The target is a DUF4258 domain-containing protein from Paenibacillaceae.

Its sequence: MDHMKKYWSHELDCIRKGVNRQDGYQTTISPHYINDRFNNDSYADRVFSELDILWAISKGRIVEGYDSGENGRNGSNKGRNPEPERTIVGPAVSGDYCVVIVLMKTGTRFIVKTVFPADRDRYTKHIPTGGN

Our starting minibinder: SDEKKYKKLERIVKDLFKLVKKLAKVAKGEISEVQYLTLVIYALKEIIRQLEYALKKFKLTEKQRKKVEKVLKETEEIKKDYEKKLEEEKAKQ

Folding the sequences together gives this model.
Amino acid sequence: MDHMKKYWSHELDCIRKGVNRQDGYQTTISPHYINDRFNNDSYADRVFSELDILWAISKGRIVEGYDSGENGRNGSNKGRNPEPERTIVGPAVSGDYCVVIVLMKTGTRFIVKTVFPADRDRYTKHIPTGGN
Amino acid sequence: SDEKKYKKLERIVKDLFKLVKKLAKVAKGEISEVQYLTLVIYALKEIIRQLEYALKKFKLTEKQRKKVEKVLKETEEIKKDYEKKLEEEKAKQ
């Protein structure tokens, strides 16, 4: 666990380069997240735009990571991750904190799988407290 | 009904333009001009996709369709202006 954390700063830099399409890196947002805003009322609670996601990537931190074949974010065999994931907690442009789930498709290709509010203790513990 | 979808579209587009304005404030001194322009262009592309989706999939009244088309044209022009600024800024580097 702790040895993985030393690589997360580098991985986040790569994801950020992907946002800017630098050095052959590519970060994209899943079309399913974008296209469902009008036709799925459960996504009506999604308050975060693509811009909010990209800002959260630029200003956030990786706080959890799961590699291929590990149990998923929920700690069970039900959702064995076929691909490595990284969990970013960061601020939206609004200032509200969100959780951005990134699939590490290759060493240079990353996909934002989903975004949701950072409103559970698991994630809120990573939000800076007060006047930072 | 598509009236609810149209109202949601208006809210989303309005909120996205407000976020673009807010980005200018929160990004000042925090990221480079190239990075800032890149993010603004992403936001404008998101607005364009929402408007294009509505024109393709919603049952819009004639008045609603004309308003969506007007906003779409205006947003495309703004995006072109930002794309020009981005290319100029890249040329300085």

Every structure and every shift in binding here comes from a computer model judging predicted interfaces, and none is measured.

It is L9M+A27Y+Y42H that we evaluate first, and the result is predicted to bind far more loosely than the start. Originally, binder L9 rests on target F38 and binder A27 on target W55, while binder Y42 lies against target L54 and hydrogen-bonds to the backbone of V19. The variant has no reliable placement on the target, so we cannot single out a culprit.

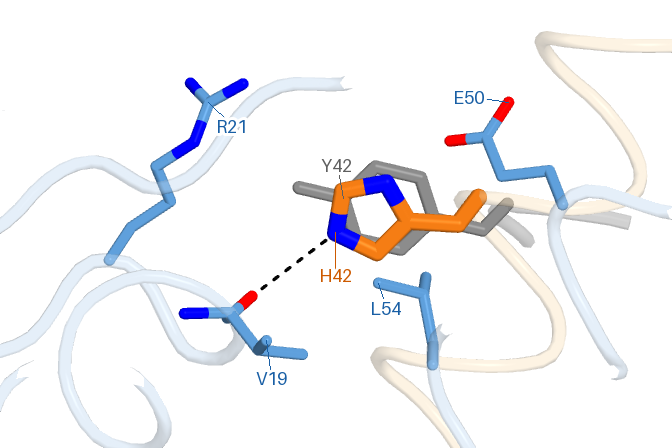
Y42H is shown with target V19, R21, E50 and L54, with the old side chain gray, the new one orange and target residues blue. In every panel, a dashed line is a polar contact in that particular model; some don't hold up in repeat predictions, and the text doesn't count them.

For predicted binding, K22H+L23F+Y42M is very harmful. Besides replacing that same tyrosine, it alters binder K22, which meets target V93 and S94, and binder L23, which sits against target L51 and W55. Again the complex is uncertain, and the three effects cannot be separated.

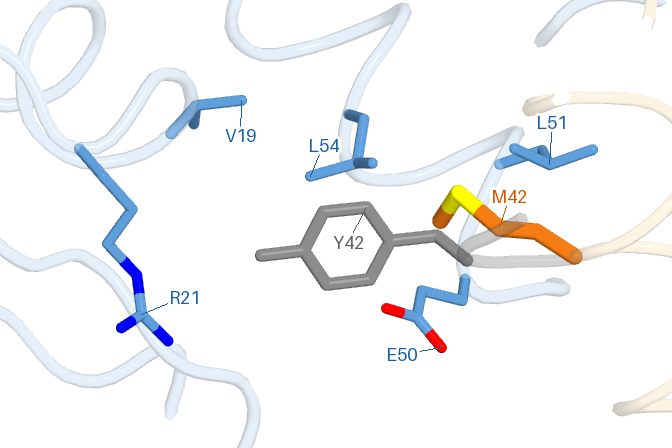
Y42M is shown with target V19, R21, E50, L51 and L54.

Should the binder carry E30D, its affinity is expected to hold steady. This loop glutamate forms a salt bridge with target K59, and aspartate, one carbon shorter, still makes it. With nothing gained, we keep the starting sequence.

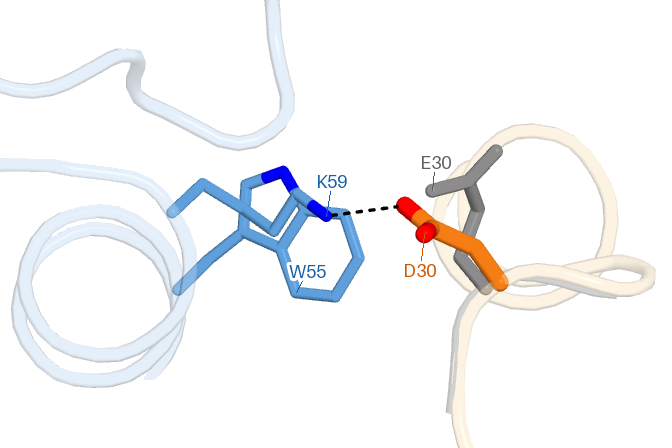
E30D appears beside target W55 and K59.

Now we change the binder by K22E+A27S+Q50T, and the predicted outcome is essentially no change. Binder S27 keeps alanine's contact with target W55, and binder T50 keeps glutamine's with target F38. Binder E22 loses the lysine's hydrogen bond to the backbone of target S94 and only grazes V93, yet the combination tolerates that. None of these swaps is carried forward.

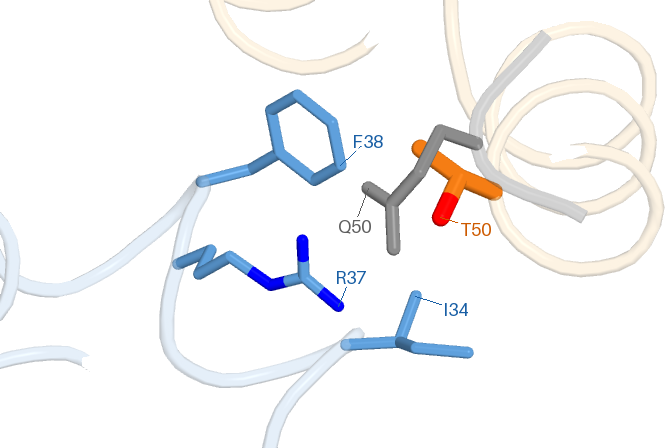
Q50T is drawn with target I34, R37 and F38.

The L19W variant's affinity is estimated to be far lower than that of the best design so far. The leucine, on the binder's first helix, touches target V93. Tryptophan may be too bulky for that space, though we have no dependable structure to confirm it.

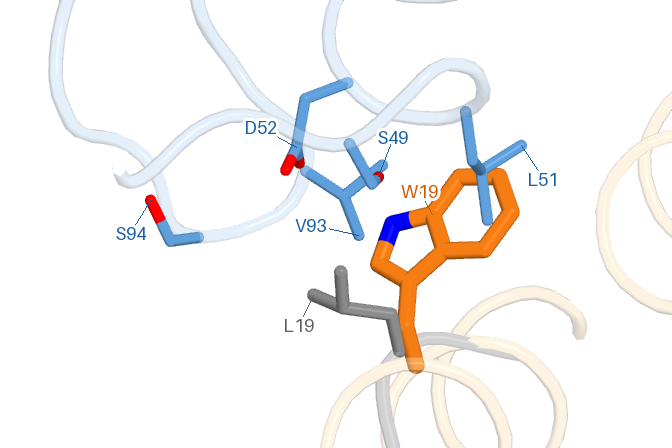
L19W is laid onto the earlier design's pose, with target S49, L51, D52, V93 and S94.

It is Y53G that we evaluate next, and this design is a looser predicted binder than the start. The tyrosine, on the binder's second helix, leans on target F38, whereas glycine makes no lasting contact. Losing the ring probably accounts for the drop, and glycine may also weaken the helix.

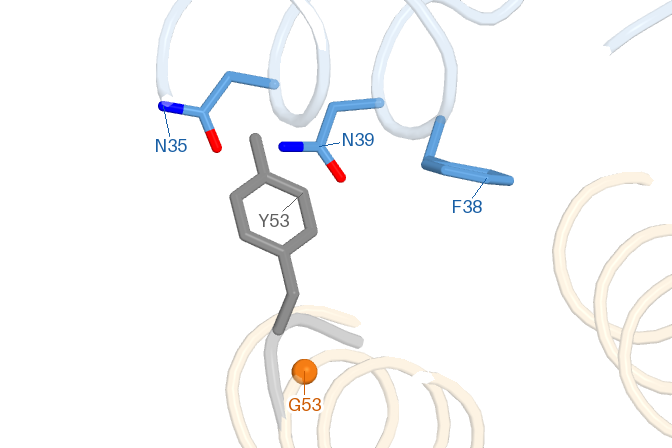
Y53G is shown with target N35, F38 and N39.

For modelled binding, E30W is very harmful. Tryptophan cannot replace the salt bridge to target K59, and the model finds no convincing way to seat this binder. Since aspartate is tolerated here, the position seems to suit a modestly sized acid.

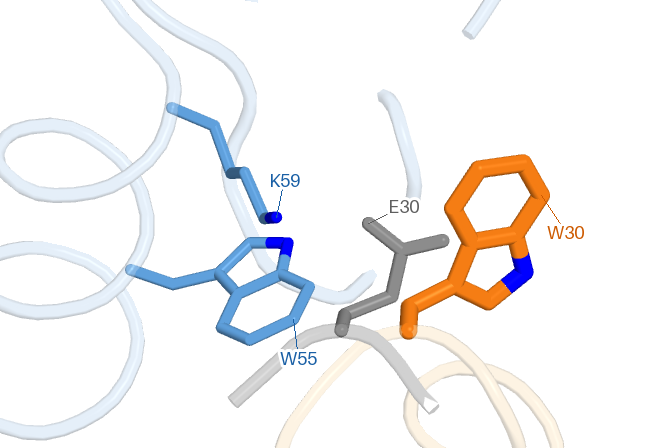
E30W appears beside target W55 and K59.

Should the binder carry L23M, its affinity is predicted to fall. Methionine keeps the leucine's contacts with target L51 and W55 and even reaches V93, while binder K22 stops resting against target S94. That loss, or the cost of ordering a flexible side chain, may outweigh the extra reach.

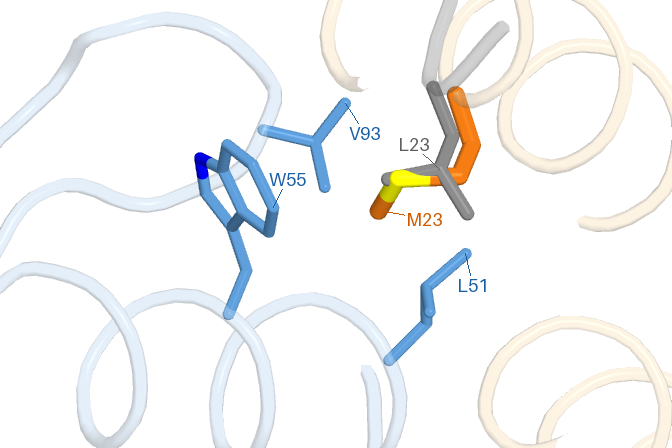
L23M is drawn among target L51, W55 and V93.

We change the binder by K5G+L39V+Y53G, and the outcome is a steep predicted decline. In the start, binder K5 hydrogen-bonds to target N39, binder L39 meets target L54 and W55, and binder Y53 meets target F38. With all three trimmed, no trustworthy complex emerges. Y53G alone costs less, suggesting that one or both of its companions add damage.

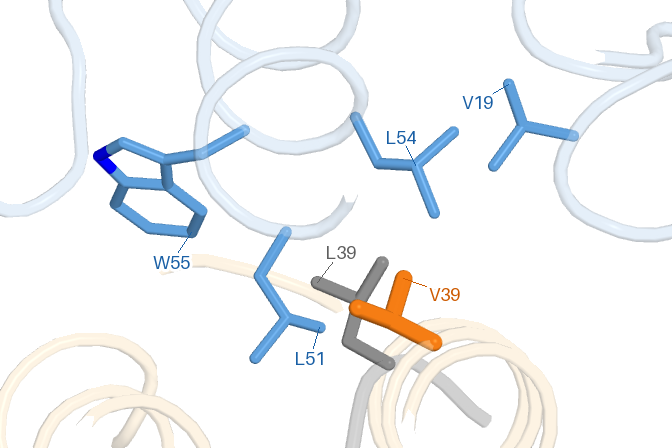
L39V is shown with target V19, L51, L54 and W55.

The K22E variant's affinity is estimated to be lower than that of the best design so far, still the start. Lysine lies along target V93 and S94 and donates a hydrogen bond to the S94 backbone. Glutamate is shorter, lacks that donor and merely brushes V93, which plausibly explains the loss. The contacts do not tell us why it is tolerated alongside A27S+Q50T.

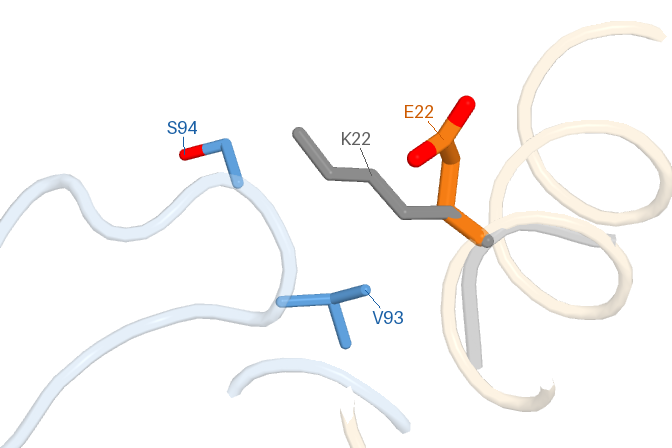
K22E appears beside target V93 and S94.

It is S1M that we evaluate now, and the result is predicted to bind about as tightly as the start. At this tip of the binder chain, neither serine nor methionine makes a persistent contact with the target.

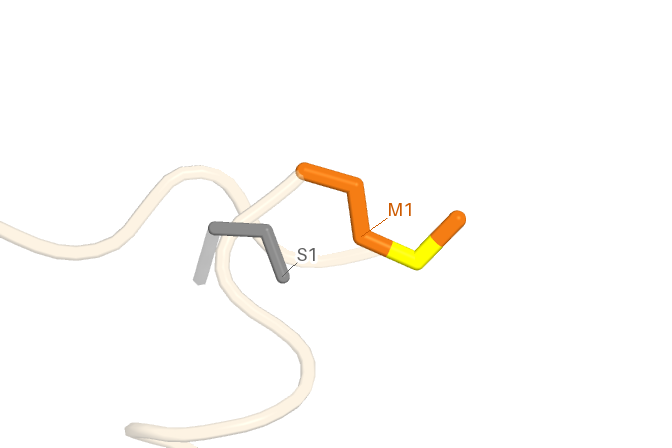
S1M is shown with the old binder laid onto the new pose and no target residue near enough to draw.

For predicted binding, D15S is inconsequential. This position is on the binder's first helix, but neither residue engages the target steadily, so removing the charge probably leaves the interface undisturbed.

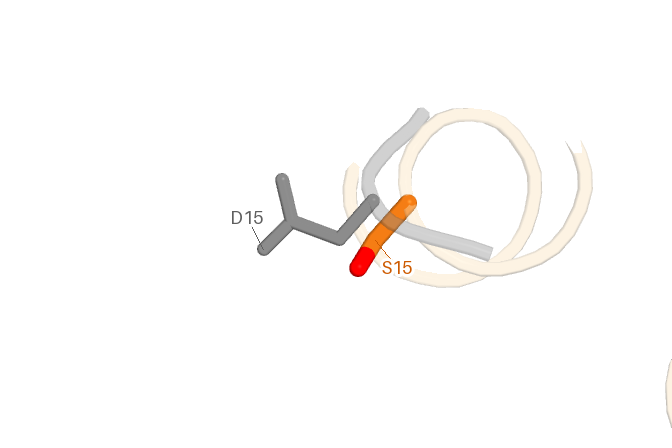
D15S is shown with no target residue close enough to include.

Should the binder carry V26W, its affinity is expected to fall sharply. This first-helix valine nestles against target W55. A second tryptophan might sound like a good partner for that ring, but the variant cannot be placed with confidence, perhaps for lack of room.

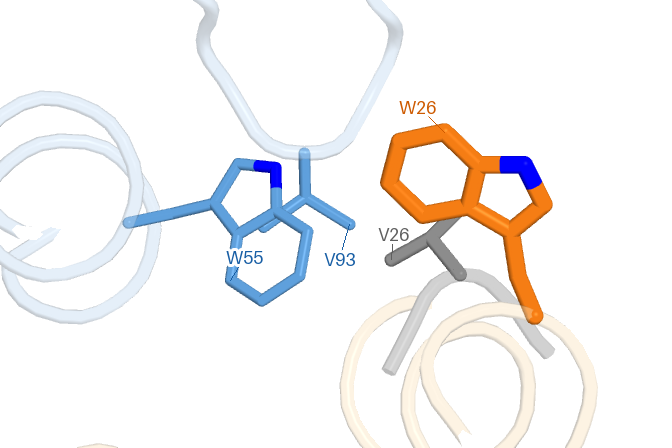
V26W is drawn with target W55 and V93.

We make the swap K22Y, and the outcome is a large decline in computed binding. A rigid ring replaces the flexible lysine beside target V93 and S94, and the bound arrangement becomes uncertain. Both single swaps here suggest that lysine's slender shape and charged tip suit this target loop.

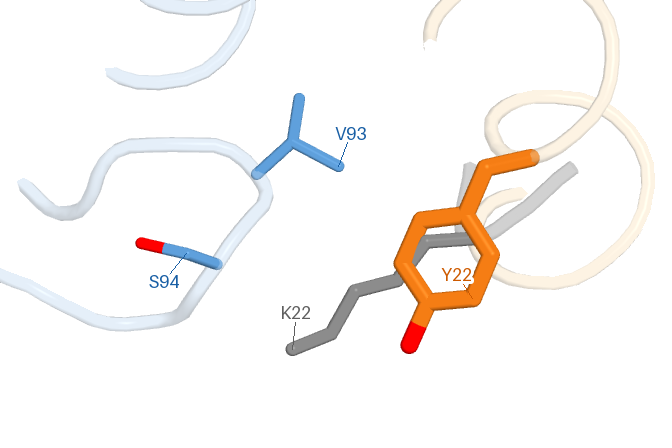
K22Y appears beside target V93 and S94.

The Y42R variant's affinity is estimated to be higher than that of the best design so far. From the second helix, arginine preserves the tyrosine's contact with target L54 and its hydrogen bond to the V19 backbone. It adds a hydrogen bond to the backbone of target T27 and a salt bridge to target E50, while binder T38 now meets target N20. Arginine's charged end can donate hydrogen bonds in several directions, which apparently outweighs having binder R42 and K45 near the positive target R21. We carry Y42R forward.

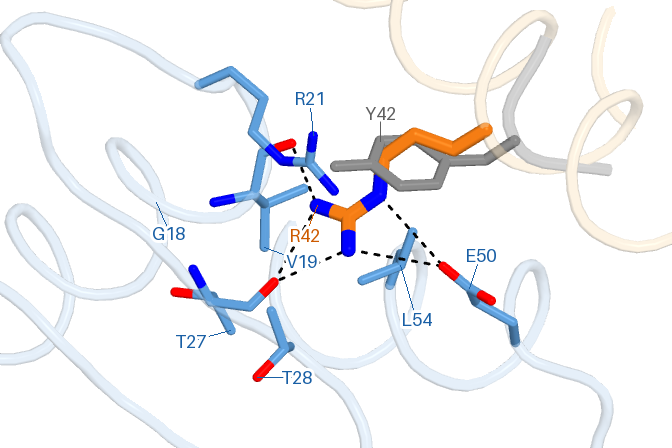
Y42R is shown with target G18, V19, R21, T27, T28, E50 and L54.

It is A27S that we evaluate on this new background, and predicted binding is about as tight as with Y42R alone. Serine is small, like alanine, and touches the same target W55. The hydrogen bond from binder K5 to target N39 disappears without evident cost. We keep the alanine.

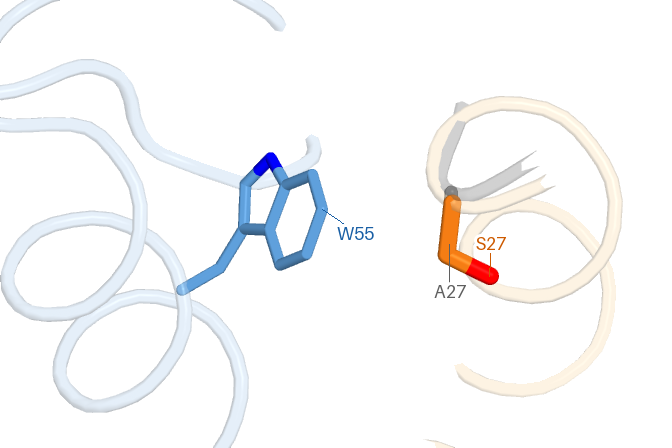
A27S is drawn beside target W55.

For predicted binding, L23F is beneficial. Phenylalanine holds the leucine's contacts with target L51 and W55 and extends to V93. Around it, binder L19, V26 and E30 gain contacts with target L51, V93 and W55, respectively. In exchange, binder K22 loses its hydrogen bond to target S94, and binder L39 leaves target W55.

Methionine reaches the same target residues yet fares worse, so a broad, rigid ring may fill this patch better, although the methionine design lacks R42. The poor showing of K22H+L23F+Y42M likewise seems to reflect the company L23F keeps there. This swap joins Y42R in the best design so far.

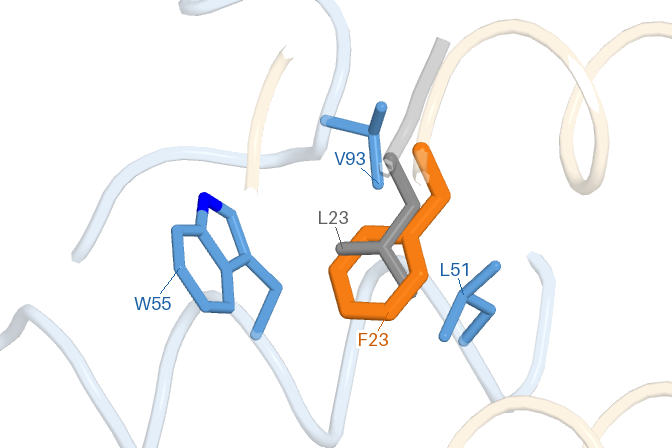
L23F is drawn among target L51, W55 and V93.

Should the binder also carry L16I+K45E+Q50T, its affinity is predicted to rise. Binder K45 has no steady partner at this point, whereas E45 forms a salt bridge with target R21. Binder T50 retains glutamine's contact with target F38 but gives up R37. Binder L16 only skims target S49, and I16 is similarly marginal beside R37 and S49. Elsewhere, binder R42 settles against target R21, and binder Y53 meets target I34 and hydrogen-bonds to N35. The new salt bridge is an appealing explanation, but no design isolates it. All three swaps stay.

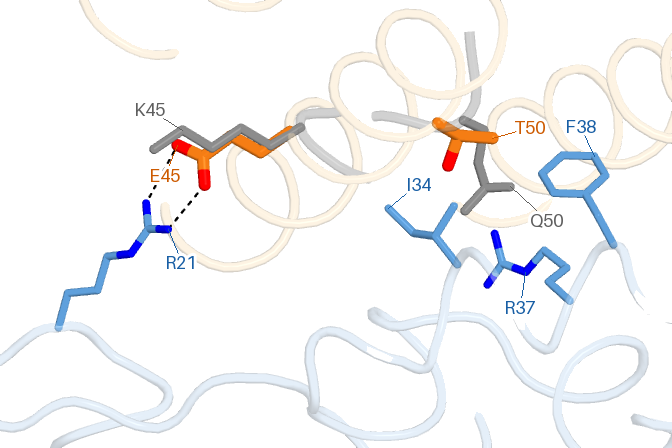
Q50T and K45E are shown with target R21, I34, R37 and F38.

The best design overall is therefore L16I+L23F+Y42R+K45E+Q50T, with a confidently modelled interface and far better predicted binding than the start.

Its sequence: SDEKKYKKLERIVKDIFKLVKKFAKVAKGEISEVQYLTLVIRALEEIIRTLEYALKKFKLTEKQRKKVEKVLKETEEIKKDYEKKLEEEKAKQ

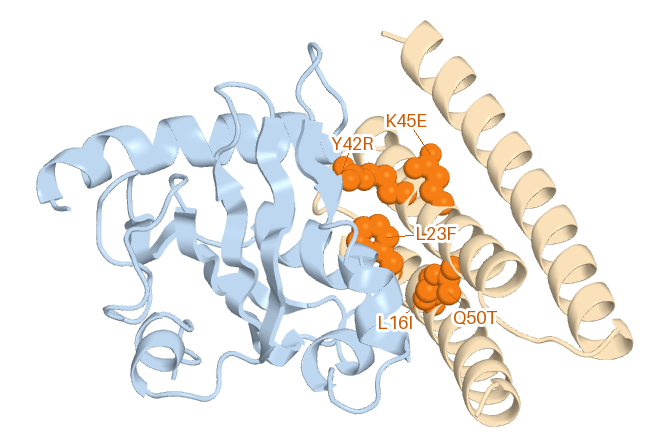
The whole final complex has the target in pale blue and the binder in pale orange, with side chains that differ from the start as orange spheres.

So what does this target want? Over its hydrophobic patch of L51, W55 and V93, the predictions favor phenylalanine at binder position 23, flanked by the smaller L19 and V26. At the edges they favor lysine at binder position 22, beside target V93, and either acid at binder position 30, facing target K59.

On the binder's second helix, they favor arginine at 42, to pair with target E50 and hydrogen-bond to the backbone of target G18, V19 and T27. They also favor keeping binder Y53 against target F38, a ring that binder L9, I12 and F58 help surround. Glutamate at binder position 45 complements target R21, though its support comes only in combination with binder I16 and T50.

The predictions argue against tryptophan at binder positions 19, 26 and 30, tyrosine or a lone glutamate swap at 22, methionine at 23 and glycine at 53. Added bulk seems to pay only where the target has room for it.